Antibody Fv variants against the transcriptional antiterminator Rof

The target is Rof from Gammaproteobacteria, whose residues carry no prefix here: MSDNPYQPIACGLHESYQYAVMSRTRLNLTWRDDAGQIHQARVLPIDVVTRNKAEYLIVRDPSGEALTVRLDRILGVINLTTGKNLE

The starting binder has heavy (H:) and light (L:) chains, each numbered sequentially: VH: QVQLVQSGAEVKKPGSSVKVSCKASGYTFTDYSLSWVRQAPGQGLEYLGIILTLFGIANYNEKFKGRVTITADKSTSTAYMELSSLRSEDTAVYYCARMVEEPSEDPDDKDVWGQGTMVTVSS VL: DVVMTQSPLSLPVTLGQPASISCRSSQSLLKDNGDNILYWFQQRPGQSPRRLIYKASNLDSGVPDRFSGSGSGTDFTLKISRVEAEDVGVYYCMQGLTIPDTFGQGTKLEIK

The two are predicted to dock like this:
Amino acid sequence: MSDNPYQPIACGLHESYQYAVMSRTRLNLTWRDDAGQIHQARVLPIDVVTRNKAEYLIVRDPSGEALTVRLDRILGVINLTTGKNLE
Amino acid sequence: QVQLVQSGAEVKKPGSSVKVSCKASGYTFTDYSLSWVRQAPGQGLEYLGIILTLFGIANYNEKFKGRVTITADKSTSTAYMELSSLRSEDTAVYYCARMVEEPSEDPDDKDVWGQGTMVTVSS
Amino acid sequence: DVVMTQSPLSLPVTLGQPASISCRSSQSLLKDNGDNILYWFQQRPGQSPRRLIYKASNLDSGVPDRFSGSGSGTDFTLKISRVEAEDVGVYYCMQGLTIPDTFGQGTKLEIK
């Protein structure tokens, strides 16, 4: 299990997540969970929230299930509309 | 002009491995992911996996997990797909592709496919 | 995996006549925003696949307007209003909603 304290991400990337939420842009999201396992899924970003001094992306997977991912554990993000890294 | 140029045809024996290259030009390699798709003779298309070229992180179709490895070399703008423990049913044309969900106003933001690499596995 | 089923698998057509290809998915491809994550590809003999239609109904850049796509959810159709000789090839639908991407079996269009 990872117990690393949250490390804030770049402001520009944070803004890009917020824009993706507003624009309903699908993402190919790659992240590391609490156990250190790497996951990848095509998701719809729903919201960016702050809880307990950490920032999270709330996403919906294709089955409709919500997932919550801490922003500093995201390893890679592709804007599926353009095929480009989210920036 | 956006292009994906693949390595040449290969003939392999069962149990061996093959590594196909895909060289990208005309765009910033690390800005886009690349997918690999194959097509057995007379058959349909089958997805192998995708690589996030900036990070070197790949995701694979579970059917091929353990046999396929997808990598990227940023310095040469080249992606690689390696398939191990080859069987006769792995005989196929292998394609790399840069795929997007929709075109943009930029004409360079469209789907691009490599020319394909024929891999023949025969005893 | 999402299973994509095409019909017919072989489609002989007279030049200048319309053609229609069906594609059905084992799961809905419709997203909350109204988009269907369904694509149509054309593969001419000896060539790489070329995308024709994105998100079920939108023509890709440079694709002739005699091609059209329709449908939603699980049932989709590709139509060619007047078949030309250059349309010979195999047509595939593909879903991109869920990993892995999956394709239909292909529909071989031939001129009779």

Every structure and binding outcome below is a prediction drawn from a modelled interface, and none is measured.

1. Q: H:Leu54, in CDR-H2, rests against the target's Asn85. Is H:p.Leu54Phe predicted to be deleterious to binding?
A: No, it is predicted to be neutral, and the starting design remains the baseline. The phenylalanine only grazes Asn85, so the larger ring appears to find no extra surface to use.

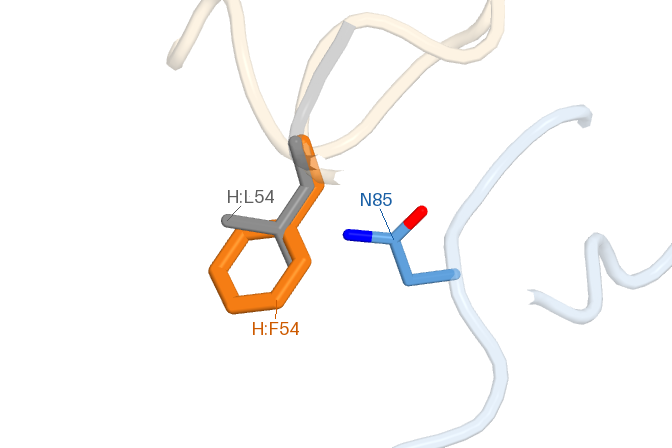
H:p.Leu54Phe beside Asn85, with the old side chain in gray, the new one in orange and the target's residues in blue. Dashes in these pictures mark polar contacts in a single prediction; the text counts only contacts that most of the models share.

2. Q: H:Leu52, in CDR-H2, lies against Gly76 and Ile78 on a target strand. How would binding shift if the binder took on H:p.Leu52Asn?
A: It is predicted to strengthen greatly, and this candidate becomes the baseline. The asparagine hydrogen-bonds to the Val77 backbone and contacts Ile78 and Asn85. Nearby, H:Ser33 gains two hydrogen bonds with Gly83 and H:Ile50 reaches Ile78, although H:Tyr32 leaves Gly83 and H:Phe55 leaves Gly76. The amide probably satisfies a backbone group that leucine can only cover.

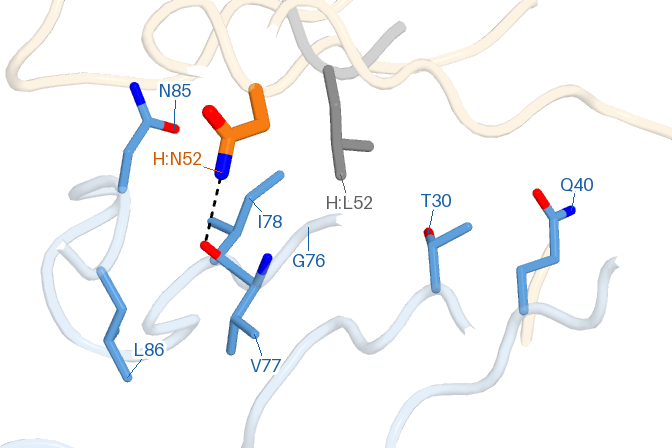
H:p.Leu52Asn with the target's Gly76, Val77, Ile78 and Asn85.

3. Q: H:Tyr32, in CDR-H1, leans on Lys84 and bonds to Asn85 through its backbone. Suppose H:p.Tyr32Phe were introduced. What would happen to binding?
A: Little change is predicted, and the baseline stays. Phenylalanine keeps both contacts and adds Gly83, while H:Asp109 gains a salt bridge with Lys84. These additions bring no clear benefit, but the tyrosine hydroxyl seems dispensable.

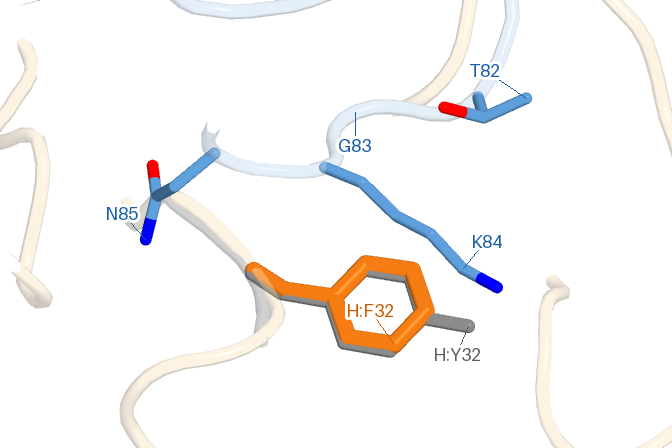
H:p.Tyr32Phe alongside the target stretch from Thr82 to Asn85.

4. Q: H:Ala58, in CDR-H2, only brushes Gln40. Is the H:p.Ala58Leu candidate expected to bind worse than the baseline?
A: Yes, far worse in the prediction, and it is set aside. Leucine makes the same marginal contact with Gln40, so the contacts do not explain the drop. One possibility is that the added bulk fits poorly within the antibody itself.

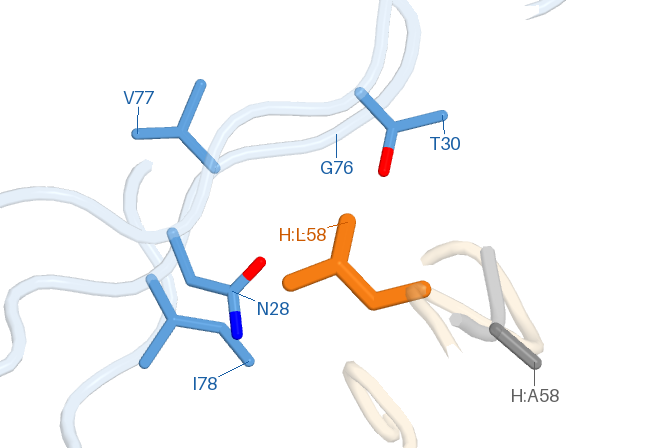
H:p.Ala58Leu with the target's Asn28, Thr30 and Gly76 to Ile78.

5. Q: L:Ile99, in CDR-L3, sits against the strand residues Gln40, Ala41 and Arg42. Is L:p.Ile99Phe predicted to strengthen or weaken binding?
A: It is predicted to strengthen it, and the edit joins the baseline. Phenylalanine contacts Gln40 and Arg42 but not Ala41. Elsewhere, H:Asn59 loses a hydrogen bond to Gln40, L:Thr98 leaves Pro62, and the charge of L:Lys31 no longer sits close to that of Arg26. A flat ring may suit the planar amide and guanidinium groups of Gln40 and Arg42 better than a branched chain does.

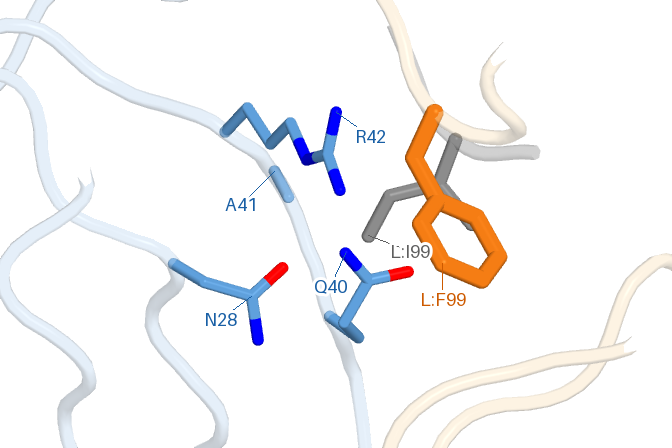
L:p.Ile99Phe near the target's Asn28, Gln40, Ala41 and Arg42.

6. Q: H:Ser33, in CDR-H1, touches Ile78 and bonds to the Gly83 backbone through both its own backbone and its hydroxyl. True or false: H:p.Ser33Gly would outperform the baseline in predicted binding.
A: False, the two are predicted to tie, and serine stays. Glycine keeps the backbone bond with Gly83 and adds one to Asn85, while H:Glu102 gains a backbone bond with Thr81. These may offset the lost hydroxyl and Ile78 contact.

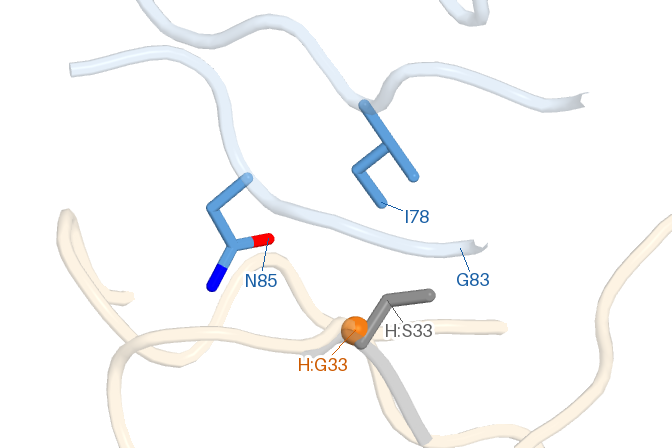
H:p.Ser33Gly with the target's Ile78, Gly83 and Asn85.

7. Q: L:Leu97, in CDR-L3, rests on Pro62, and its backbone bonds to Arg26. Is L:p.Leu97Lys deleterious to modelled binding?
A: Yes, it is predicted to be strongly deleterious and is dropped. The backbone bond survives, but the Pro62 contact goes, as do the bonds from H:Asn59 to Asn28 and Thr30, despite a few gains elsewhere. Lysine probably costs a hydrophobic contact while bringing unwelcome positive charge toward Arg26.

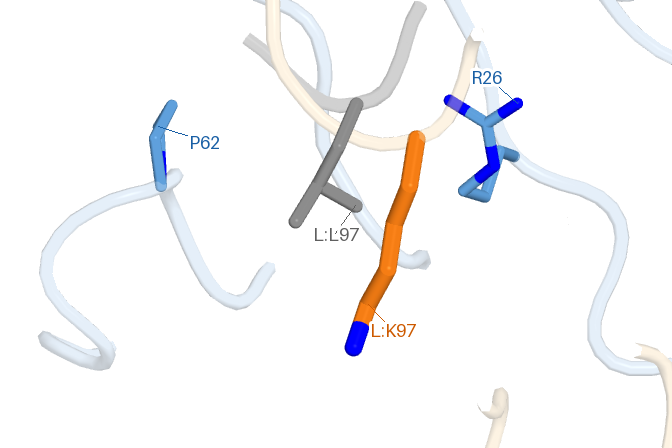
L:p.Leu97Lys beside the target's Arg26 and Pro62.

8. Q: H:Ser33 lies against Ile78 and holds the Gly83 backbone with hydrogen bonds. How would binding shift with H:p.Ser33Asp?
A: It is predicted to weaken sharply, so the baseline holds. This candidate cannot be placed reliably on the target, which leaves its contacts unknown. A larger, charged group is plausibly hard to bury between a hydrophobic side chain and the target's backbone.

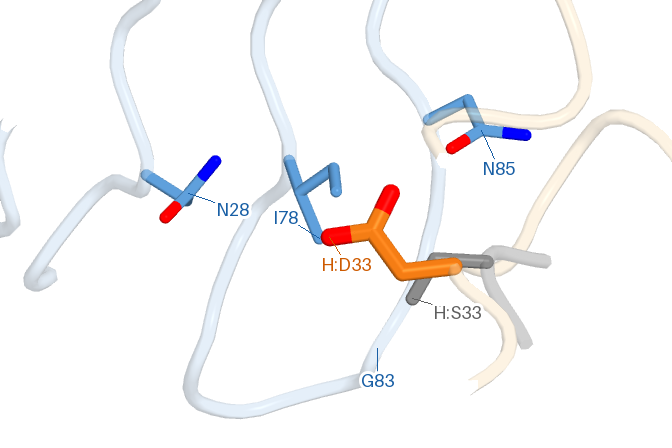
H:p.Ser33Asp laid onto the baseline's pose, with the target's Asn28, Ile78, Gly83 and Asn85.

9. Q: H:Glu101, in CDR-H3, forms a salt bridge with Arg26 and lies along Leu80 and Thr81, pairing with their backbones. Suppose H:p.Glu101Asp were introduced. What would happen to binding?
A: It is expected to weaken greatly, and glutamate is kept. Aspartate retains all those interactions, so its own contacts do not explain the loss. Further off, H:Asn59 trades a bond to Thr30 for one to Gln40, and L:Phe99 leaves Gln40. Reaching Arg26 with a shorter side chain may strain the rest of the fit.

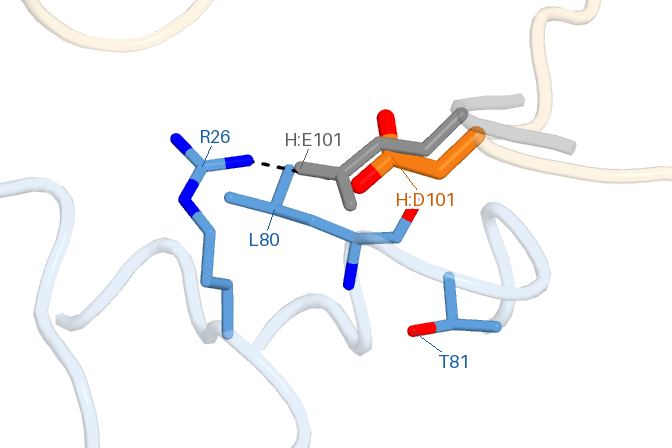
H:p.Glu101Asp with the target's Arg26, Leu80 and Thr81.

10. Q: The side chain of H:Tyr32 rests on Lys84. Is the H:p.Tyr32Gly candidate predicted to bind worse than the baseline?
A: Yes, it is computed to be much worse and is not kept. Glycine hardly reaches the target. Neighbouring H:Ser33 loses both bonds with Gly83 and H:Ile50 leaves Ile78, and new bonds to Asn85 do not compensate. Since phenylalanine is tolerated here, an aromatic ring probably both covers Lys84 and braces the loop.

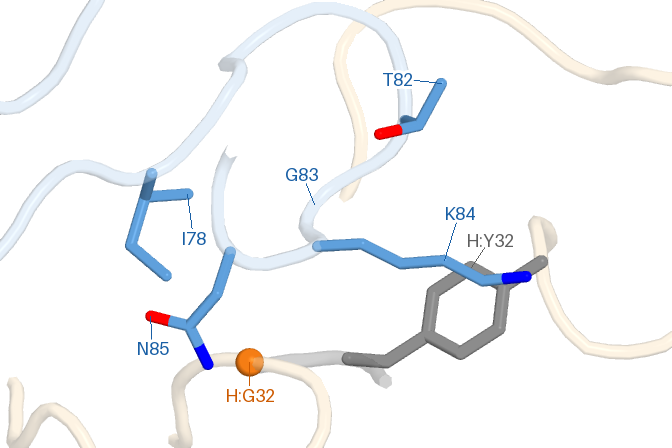
H:p.Tyr32Gly near the target's Ile78 and Thr82 to Asn85.

11. Q: L:Lys31, in CDR-L1, lies against Arg26 in a target loop. Is L:p.Lys31Asp predicted to strengthen or weaken binding?
A: It is predicted to strengthen it, and the edit is carried forward. Aspartate still touches Arg26, without a modelled salt bridge. L:Asp32 gains contact with Leu44, L:Asn33 bonds to the Arg24 backbone, and H:Glu102 pairs with the Thr81 backbone, though H:Glu101 no longer packs against Thr81. Swapping positive charge for negative likely lets the loop settle against this arginine-rich patch.

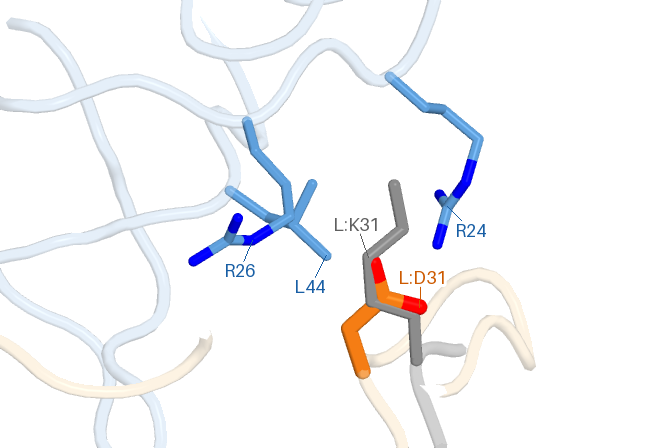
L:p.Lys31Asp with the target's Arg24, Arg26 and Leu44.

12. Q: L:Phe99 covers Gln40 and Arg42. True or false: L:p.Phe99Leu would outperform the baseline in predicted binding.
A: False, it is predicted to underperform, and phenylalanine stays. Leucine touches Gln40, Ala41 and Arg42, just as isoleucine does. H:Asn59 regains its bond to Gln40, while L:Asp31 leaves Arg26. Both aliphatic residues trail phenylalanine, which suggests that the ring matters more than reaching Ala41.

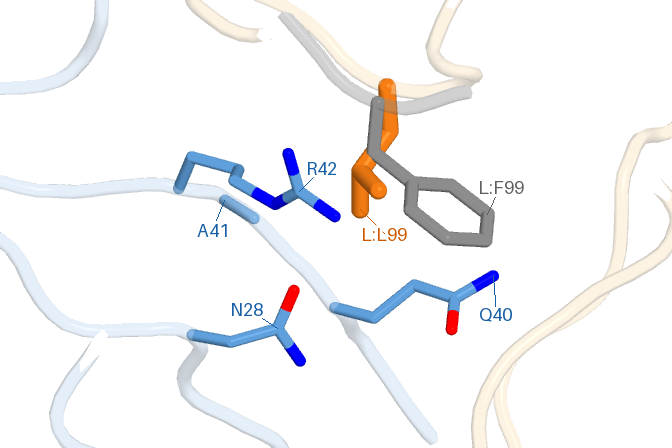
L:p.Phe99Leu beside the target's Asn28, Gln40, Ala41 and Arg42.

13. Q: H:Glu102, in CDR-H3, touches Thr81 and pairs with it backbone to backbone. Is H:p.Glu102Pro predicted to be deleterious to binding?
A: Yes, the predicted loss is large, and the baseline stands. Proline makes no lasting contact with the target, and adjacent H:Glu101 loses its Arg26 salt bridge and its backbone bond with Leu80. Proline lacks an amide hydrogen and restricts backbone shape, so it probably disrupts the pairing along this stretch.

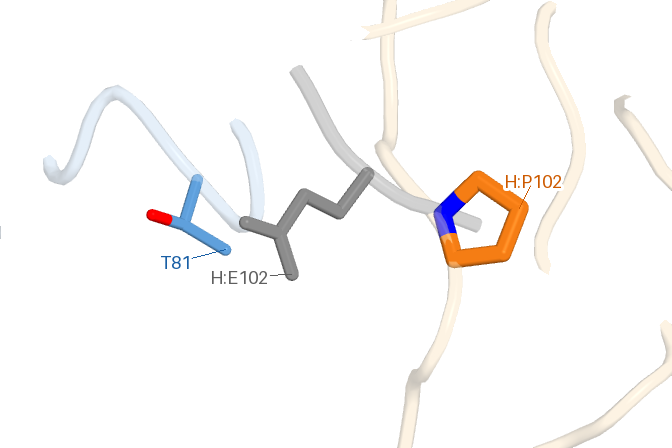
H:p.Glu102Pro with the target's Thr81.

14. Q: L:Asp32, in CDR-L1, forms a salt bridge with Arg60, touches Leu44 and bonds to Arg24 through its backbone. How would binding shift if the binder took on L:p.Asp32Ile?
A: It is predicted to stay about level, and aspartate remains. Isoleucine lies against Leu44 and Arg60 without either polar link, while L:Asn33 loses a bond to Arg24 and L:Asp31 leaves Arg26. Nonpolar packing may roughly repay these losses.

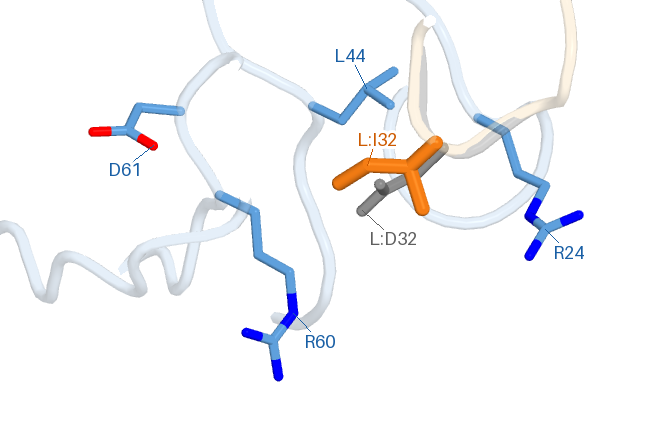
L:p.Asp32Ile among the target's Arg24, Leu44, Arg60 and Asp61.

15. Q: H:Asp31, in CDR-H1, pairs with the Asn85 backbone and sits near Glu87, which is also negative. Suppose H:p.Asp31Glu were introduced. What would happen to binding?
A: Hardly any change is predicted, so the edit is not adopted. Glutamate keeps the backbone bond, avoids Glu87 and forms a salt bridge with Lys84. The contacts look better than the outcome, perhaps because a bridge between two flexible side chains is worth little.

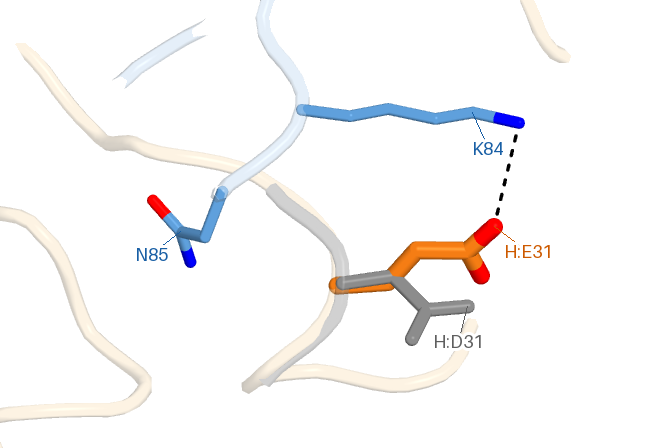
H:p.Asp31Glu next to the target's Lys84 and Asn85.

16. Q: H:Thr53, in CDR-H2, hydrogen-bonds to Asn85. Is the H:p.Thr53Pro candidate expected to bind worse than the baseline?
A: Yes, its predicted binding is far worse, and threonine stays. Proline has no stable target contact, and H:Ser33 loses its hold on Ile78 and Gly83, although H:Asp31 and H:Asn52 gain bonds to Asn85. Besides removing a hydroxyl, proline likely reshapes the loop and displaces neighbouring CDR-H1.

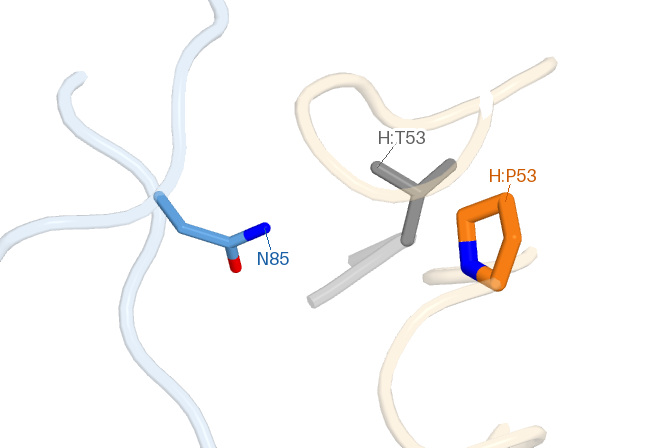
H:p.Thr53Pro with the target's Asn85.

17. Q: H:Ser33 touches Ile78 and is hydrogen-bonded to Gly83. Is H:p.Ser33Met predicted to strengthen or weaken binding?
A: It is predicted to weaken it greatly, leaving the baseline unchanged. Methionine reaches Asn28 and Ile78 but loses the Gly83 bonds. H:Asn52 also loses its bond to Val77, and H:Ile50 leaves Ile78. With glycine tolerated and both aspartate and methionine disfavored, this site seems to have room only for a very small residue.

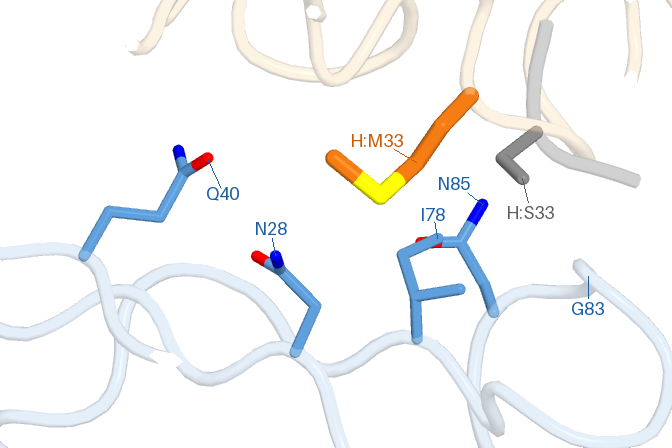
H:p.Ser33Met among the target's Asn28, Gln40, Ile78, Gly83 and Asn85.

The best design of the series is candidate 11, which carries H:p.Leu52Asn/L:p.Lys31Asp/L:p.Ile99Phe. Its predicted binding is far better than that of the start, and its interface is modelled with confidence.

Its sequence is: VH: QVQLVQSGAEVKKPGSSVKVSCKASGYTFTDYSLSWVRQAPGQGLEYLGIINTLFGIANYNEKFKGRVTITADKSTSTAYMELSSLRSEDTAVYYCARMVEEPSEDPDDKDVWGQGTMVTVSS VL: DVVMTQSPLSLPVTLGQPASISCRSSQSLLDDNGDNILYWFQQRPGQSPRRLIYKASNLDSGVPDRFSGSGSGTDFTLKISRVEAEDVGVYYCMQGLTFPDTFGQGTKLEIK

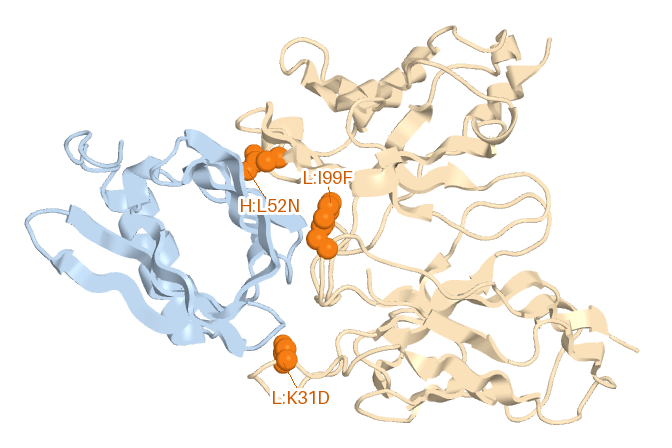
The whole final complex, with the target in pale blue, the binder in pale orange and the side chains that differ from the start as orange spheres.

What, then, does Rof want from a binder? On the heavy chain, the predictions favor hydrogen bonds to the target's backbone between Val77 and Asn85. Asparagine at H:52, bonded to Val77, gives the largest predicted gain. H:33 does best as serine or glycine against Gly83, with an aromatic ring at H:32 over Lys84. In CDR-H3, the predictions prefer the full length of glutamate at H:101, facing Arg26, and a backbone at H:101 and H:102 that can pair with Leu80 and Thr81.

The light chain faces Arg24, Arg26, Arg42 and Arg60. Here the predictions favor aspartate over lysine at L:31, phenylalanine over isoleucine or leucine at L:99, and a hydrophobic leucine at L:97 against Pro62. Salt bridges do not always count, since adding one at H:31 or removing one at L:32 leaves predicted binding about the same. H:54 likewise accepts either leucine or phenylalanine.

The predictions argue against proline at H:53 or H:102, glycine at H:32, larger side chains at H:33 or H:58, and lysine near Arg26.